# Mutating a minibinder against a fungal reductase

The target is 3-oxoacyl-[acyl-carrier protein] reductase from the Fusarium oxysporum species complex.

Target sequence: MSERSNALFPGVALVTGAASGIGRQVAISFAIEGCRRLALFDKDSTGLNDTKATIKTTSGDANPDVFIRHVDNLDTYEVSRNMELAIKHFGRIDYAVNCAGIYGPTKQSHEVTPEEFDHVINTNFRGLWLFTREELKYMTSQDVGVTHDGRPGFRGSIVNVGSNLGLVGKPKTPVYSASKAAIISLTRSDAIDYAKDQIRVNCVCPGVIE

Starting binder sequence: MRMKITVVSQDQNDNVEESEFEVKAEKVEEAIKKFVRLALKGYVDTFEEIKEEMKKIIKEVEES

Structure prediction before any mutation:
């Protein structure tokens, strides 16, 4: 029996923030668990190529189809166009993991400039929302996917990567914390709204590593 | 040396719940990628099943 016949992820995975950190590790984990069709997005082309190379080396003869795109999540049209290209390439997106984000300045609120504020909010929250918006658009129009054991699955599944700082406070992280709290709130609203479409939306909130 | 992972999840009945787990700091990234895998599964039905699987993940990750 091949590794792919035992895979938990027979569909198409999309990972944003895939060039580094949690997003990179999630992308590699999909491939290790037998996912053969992966769309990887990030602004960092070098990191994306490194992630793809690691997946290819780790996967041996399985040779997964790894479709990488340089995407600036601050640019609405880049997000929508590259989502369209991923859909043209794979035909669907079954699993989406939204990991792109920055920590921003470590300052009290009055010391953060509006430009620093905008950059963190637009990267962490608006950028994630742009991806989720596109993912939901395509997922609502596609058929229910299959599961590893042949039972009917969901039409789509989304995981947003938040932070414990979206749930509890820490000194000098007002904008980062606010951006991560917004992601948690968005997740709750989308989970409720898209349940009728058989789309699951969840958020995983890691703690800050000190 | 321990860190928290909080998961906001939806069950099959559209209820939303927050669950907290502790893990050794050096195992956080491995735990997160496995939690993402669990959250993406298409057949986990209840908060109790989600919590049990997450506890198994923590044990698995810390024993490796």
């Amino acid at each position: 029996m091949s590794e792919r016949s035992n895979a938990l992820f027979p569909g198409v995975a999309l990972v944003t923030g895939a060039a580094s950190g949690i997003g990179r590790q999630v992308a590699i984990s999909f491939a290790i668990e037998g996912c053969r069709r992966l769309a990887l997005f990030d602004k960092d082309s070098t990191g994306l190529n490194d992630t793809k190379a690691t997946i290819k080396t780790t996967s041996g003869d399985a040779n997964p189809d790894v479709f990488i795109r340089h995407v600036d999540n601050l640019d609405t049209y880049e997000v929508s166009r590259n989502m369209e290209l991923a859909i043209k390439h794979f035909g669907r997106i079954d699993y989406a993991v939204n990991c792109a984000g920055i920590y921003g300045p470590t300052k009290q609120s009055h010391e953060v400039t509006p430009e620093e504020f905008d950059h963190v909010i637009n990267t962490n929250f608006r950028g994630l929302w742009l991806f989720t918006r596109e993912e939901l658009k395509y997922m609502t129009s596609q058929d229910v996917g299959v599961t590893h054991d042949g039972r009917p699955g969901f039409r789509g599944s989304i995981v947003n990567v938040g932070s414990n700082l979206g749930l509890v406070g820490k000194p000098k992280t007002p904008v980062y914390s606010a951006s991560k709290a917004a992601i948690i709130s968005l997740t709750r609203s989308d989970a409720i709204d898209y349940a009728k479409d058989q789309i699951r939306v969840n958020c995983v909130c890691p703690g800050v590593i000190e | 040396m321990r860190m928290k992972i909080t998961v906001v999840s939806q069950d099959q009945n559209d209820n939303v719940e927050e669950s907290e787990f502790e893990v050794k700091a050096e195992k956080v990234e491995e735990a997160i990628k496995k939690f993402v895998r669990l959250a993406l599964k298409g057949y986990v039905d209840t908060f109790e099943e989600i919590k049990e699987e997450m506890k198994k993940i923590i044990k698995e990750v810390e024993e490796s």

Every structure and every change in binding described here is a computational prediction rather than a measurement.

## F47I

What happens when Phe47, in the binder's second helix, becomes isoleucine?

The modelled interaction stays about the same. Phe47 has no consistent contact with the target, so there is probably little to lose, although the placement of Ile47 is uncertain. The starting sequence remains the working design.

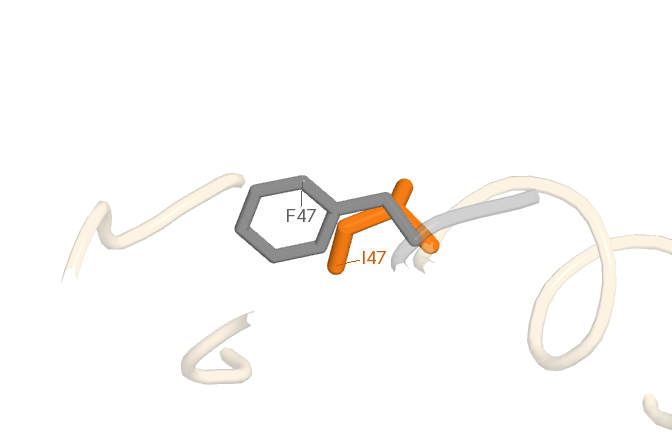
F47I, with the old side chain gray and the new one orange; target residues, blue in close-ups, are too distant to appear here. Each close-up shows one of several predicted models, with close polar atoms joined by dashes; a bond that most other predictions lack is treated as absent in the text.

## A39L

Suppose Ala39, in the binder's first helix, grows into leucine: what follows?

A large predicted gain. Alanine only grazes the target's strands, whereas leucine rests against Val159 and Asn202 there. Nearby, binder Ile32 picks up target Val204, and binder Arg37 forms a hydrogen bond to target Ser29. The longer nonpolar side chain probably fills space that alanine leaves empty. A39L enters the working design.

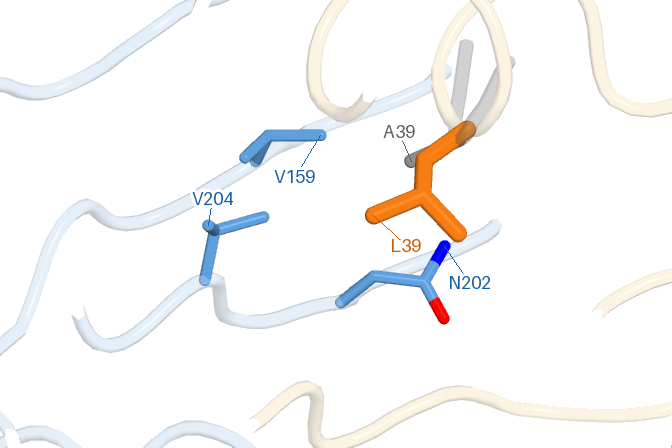
A39L beside target Val159, Asn202 and Val204.

## T6W

How does tryptophan fare in place of Thr6, on the binder's first strand?

The modelled interaction gets weaker. Both residues touch target Leu167 and keep a backbone hydrogen bond with target Cys205, but threonine also hydrogen-bonds to target Asn164, which tryptophan merely leans on. Extra bulk seems a poor substitute for that polar contact, and the working design keeps Thr6.

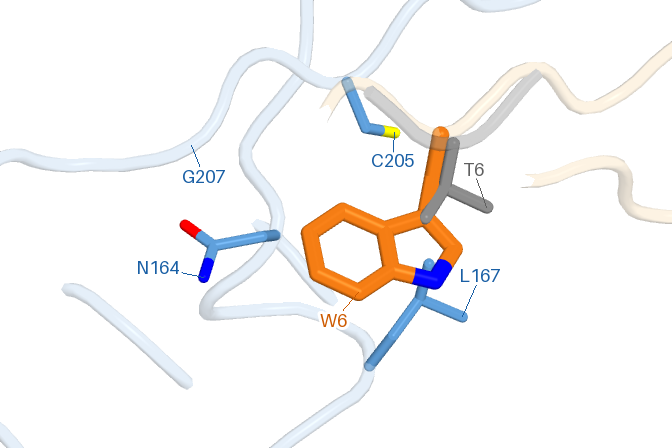
T6W with target Asn164, Leu167, Cys205 and Gly207.

## R37M

What comes of exchanging Arg37, in the binder's first helix, for methionine?

This mutant brings a predicted gain. Arginine's salt bridge to target Glu33 and hydrogen bond to target Ser29 disappear, while methionine keeps contact with the target's Phe9 and settles against its Ser29 and Phe30. A flexible, nonpolar chain apparently suits these aromatic neighbours better than a charged one. R37M is carried forward.

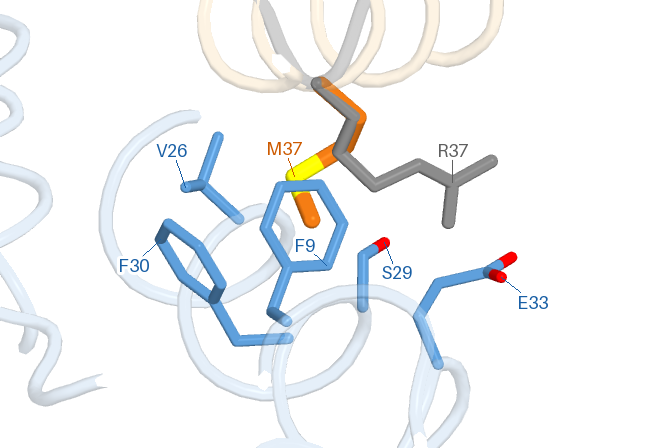
R37M among target Phe9, Ser29, Phe30 and Glu33.

## V36N

And if the binder's neighbouring Val36 becomes asparagine?

The predicted loss is large. Valine nestles among the target's Val26, Val97 and Val159, while asparagine holds on to Val26 alone. The two side chains are similar in size, so polarity is the likely problem: an amide gives up water on burial, and valine side chains offer no hydrogen bonds in return. Val36 stays.

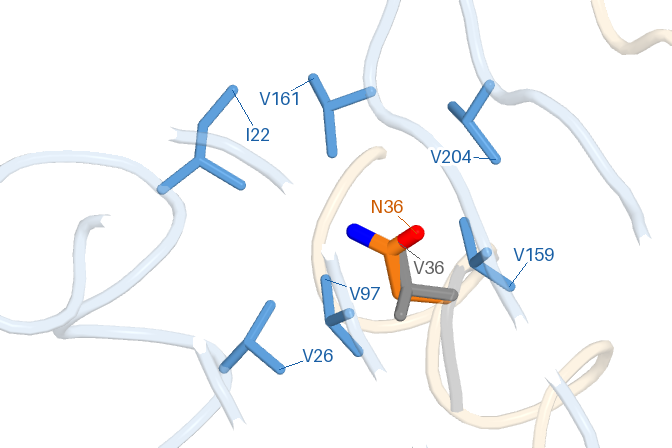
V36N surrounded by target Val26, Val97, Val159 and Val204.

## Y43K

What does lysine do in place of Tyr43, in a binder loop?

It leaves predicted binding essentially level. Tyrosine lies against target His148 and Arg151, whereas lysine only brushes target Arg151 and Phe154. The ring's contacts may be worth little, or a new backbone hydrogen bond from binder Asp11 to target Arg200 may compensate. The working design is unchanged.

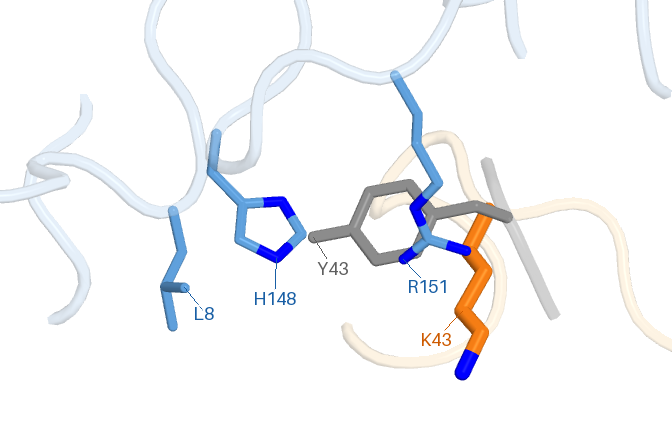
Y43K near target Leu8, His148 and Arg151.

## D14G

What should we expect when Asp14, on the binder's second strand, is cut back to glycine?

The modelled interaction gets stronger. Aspartate's salt bridge to target Arg200 goes, and its contact with target Ala195 dwindles, so the local contacts do not explain the gain. Elsewhere, binder Gln10 gains a hydrogen bond to the backbone of target Val201, and the backbone of binder Val44 gains one to Arg200. Glycine's flexibility may let the binder seat itself differently. D14G joins the working design.

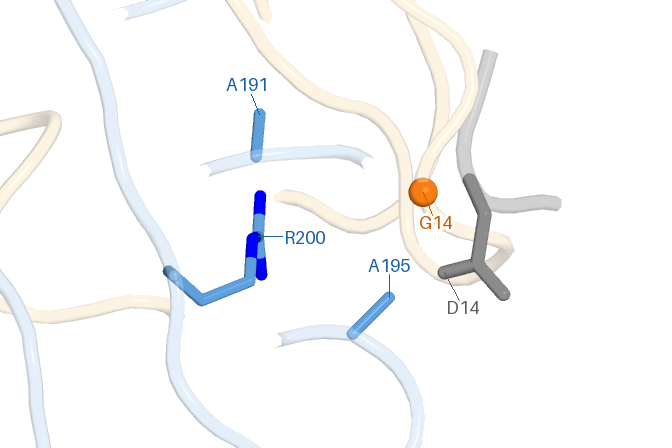
D14G with target Ala191, Ala195 and Arg200.

## Y43K with Gly14 in place

How does the same lysine mutation behave now that the binder carries Gly14?

Again there is no clear predicted change. Here Tyr43 also hydrogen-bonds to target His148, yet trading it for a lysine that skims the target's His148, Asp149 and Arg151 makes little difference. This loop contact seems dispensable, though the mutation is not adopted.

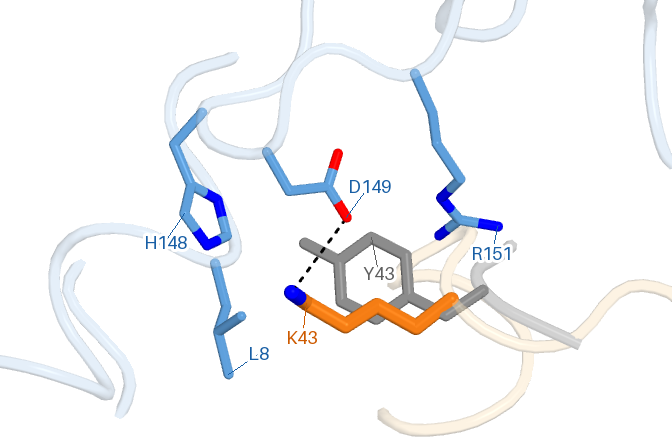
Y43K alongside target Leu8, His148, Asp149 and Arg151.

## I5W, S9A, L40V and K41R

What if I5W and S9A in the binder's first strand arrive with L40V and K41R in its first helix?

Together they give a predicted loss. Trp5 reaches target Val204, Cys205 and Pro206, Arg41 adds target Leu8, and Ala9 remains as marginal as serine was. Val40 gains target Phe9 but no longer packs against target Ser157. The shorter valine might fill leucine's space less well, or tryptophan might crowd the strand, but the contacts identify no culprit. None is kept.

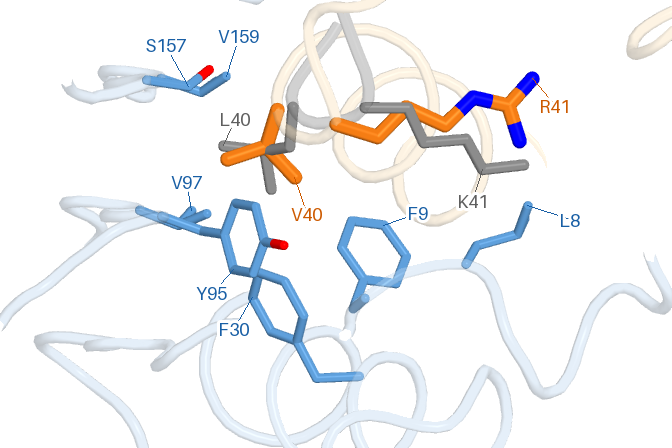
L40V and K41R with target Leu8, Phe9, Phe30, Tyr95 and Ser157.

## K41D

How does the prediction respond to reversing the charge of binder Lys41 with aspartate?

It hardly moves. Both residues touch target Phe9. Asp41 adds a backbone hydrogen bond to target Arg151, while binder Tyr43 loses its packing against the target's His148 and Arg151. Charge at position 41 appears to matter little, and the working design stands.

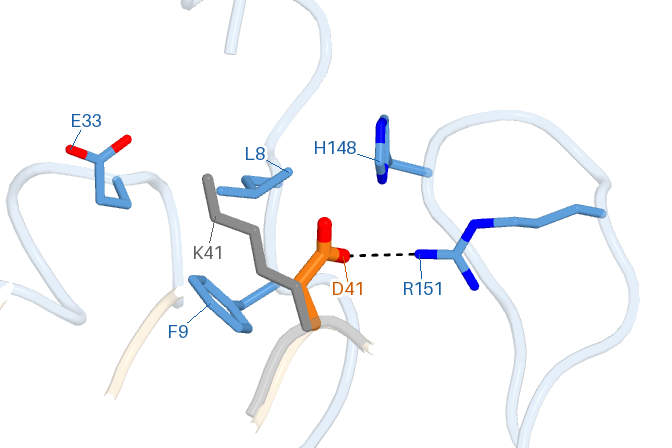
K41D near target Phe9, His148 and Arg151.

## V16M

What about lengthening Val16, on the binder's second strand, to methionine?

The modelled interaction is about as strong as before. Methionine keeps valine's contact with target Arg188 and extends to target Ala191, while binder Gln10 stops packing against target Arg200. These small shifts may cancel, and the mutant is set aside.

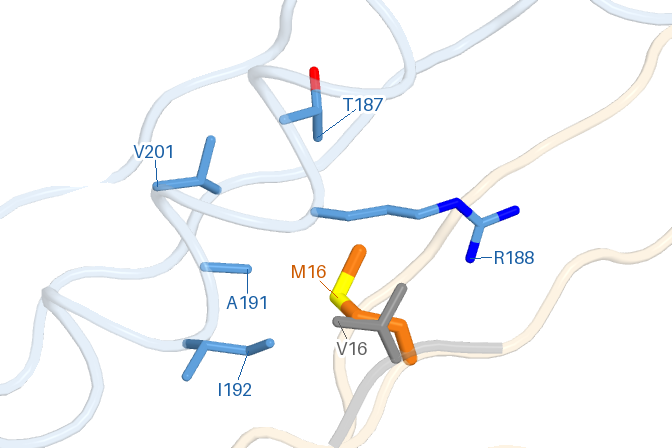
V16M beside target Arg188, Ala191 and Ile192.

## M3Q, T6I, E18W and M37I

Where do the strand mutations M3Q, T6I and E18W, combined with M37I in the first helix, take the binder?

To a weaker modelled interaction. Gln3 largely gives up methionine's hold on target Val208 and Ile209. Ile6 cannot make threonine's hydrogen bond to target Asn164, and Trp18 forfeits glutamate's salt bridge to target Arg188. Ile37 keeps the same partners as methionine. The lost hydrogen bond echoes T6W, but the blame cannot be assigned to any one mutation. The whole set is dropped.

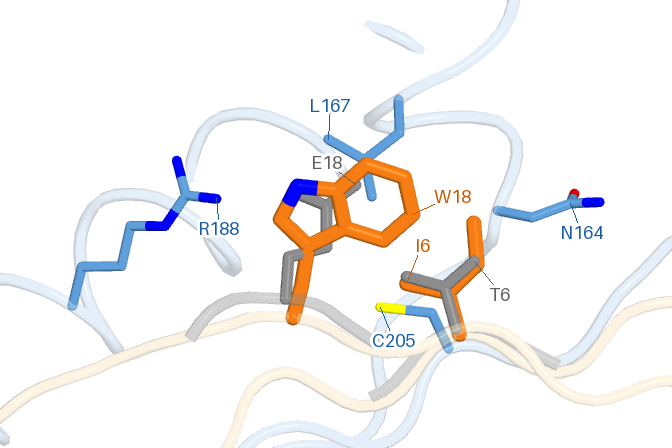
T6I and E18W with target Asn164, Leu167, Arg188 and Cys205.

## K33E

What follows when Lys33, in the binder's first helix, turns into glutamate?

Predicted binding holds steady. Either side chain lies along target Gln25 and Ser29, and glutamate adds a hydrogen bond to that serine. Meanwhile binder Leu40 loses target Val97, and binder Val44 loses its backbone bond to target Arg200, perhaps offsetting any benefit. Lys33 remains.

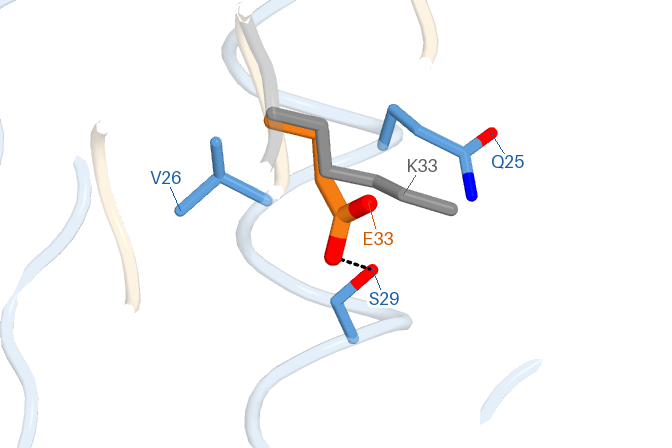
K33E next to target Gln25, Val26 and Ser29.

## L40I, K41E, Y43K and V44E

How do L40I, K41E, Y43K and V44E act together, where the binder's first helix runs into a loop?

The result is a predicted gain. Ile40 retains leucine's target partners, including Phe30, Tyr95, Val97 and Val159, and adds the target's Phe9 and Ile158. Glu41 still touches Phe9. Lys43 sits near the like charge of target Arg151, and Glu44 loses valine's backbone bond to target Arg200.

A closer fit of isoleucine in this hydrophobic patch is plausible, especially as Y43K alone is neutral, but no mutant isolates L40I. All four mutations pass into the working design.

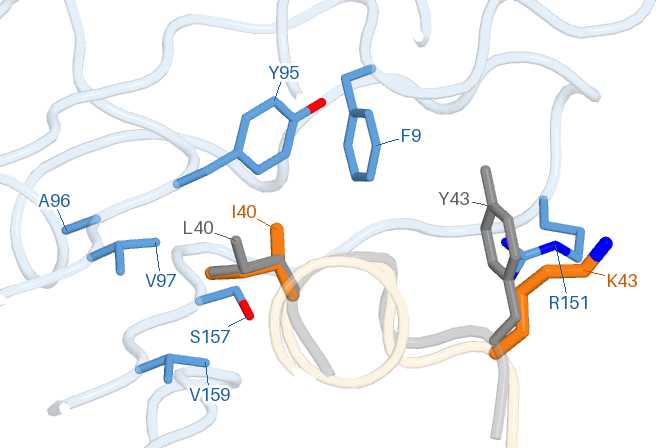
L40I and Y43K with target Phe9, Tyr95, Val97, Arg151 and Val159.

## V8Y

What does tyrosine bring in place of Val8, on the binder's first strand?

Neither a clear predicted gain nor a loss. It preserves valine's contact with target Arg188 and the backbone bond with target Cys203, and spreads onto the target's Leu167, Ile184 and Cys205. However, binder Glu18 loses both its Leu167 contact and its Arg188 salt bridge. The ring seems to trade one interaction for another, so Val8 stays.

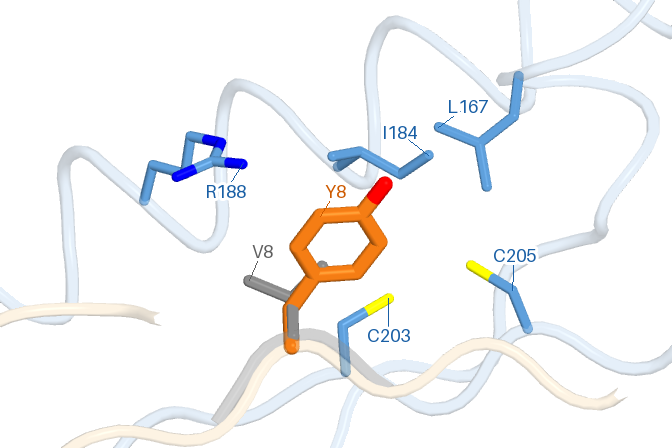
V8Y among target Leu167, Ile184, Arg188, Cys203 and Cys205.

## What the predictions favor

The best design overall carries D14G, R37M, A39L, L40I, K41E, Y43K and V44E. Its modelled interaction is far stronger than that of the start, and its interface is predicted with confidence.

Its sequence: MRMKITVVSQDQNGNVEESEFEVKAEKVEEAIKKFVMLLIEGKEDTFEEIKEEMKKIIKEVEES

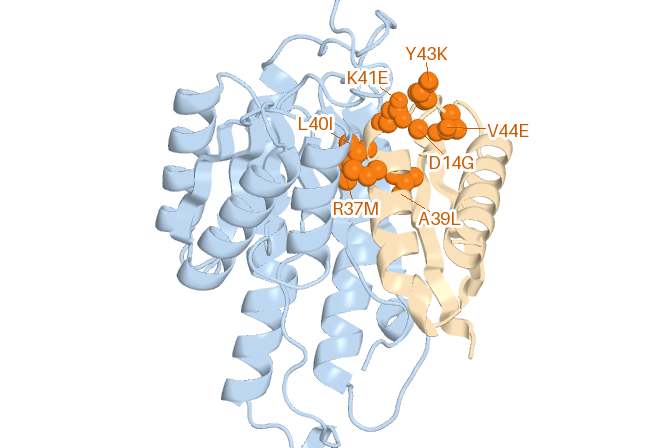
The whole final complex, with the target pale blue, the binder pale orange and side chains that differ from the start as orange spheres.

The predictions favor a nonpolar face on the binder's first helix. Ile32, Val36, Met37, Leu39 and Ile40 cover a target surface that includes Phe9, Phe30, Val97, Val159 and Val204. Single mutations give the clearest guidance: leucine over alanine at 39, methionine over arginine at 37, and valine over asparagine at 36.

They also favor a first strand whose Lys4, Thr6 and Val8 pair through their backbones with target Gly207, Cys205 and Cys203, with a small hydrogen-bonding side chain at binder position 6 facing target Asn164. On the binder's second strand, glycine is preferred to aspartate at 14.

Binder positions 8, 16, 33, 41, 43 and 47 tolerate the single substitutions tried, and extra contacts alone do not ensure a predicted gain. The changes to avoid, by these predictions, are a polar residue at binder position 36, a very small one at 39, and bulk at 6 that sacrifices the hydrogen bond.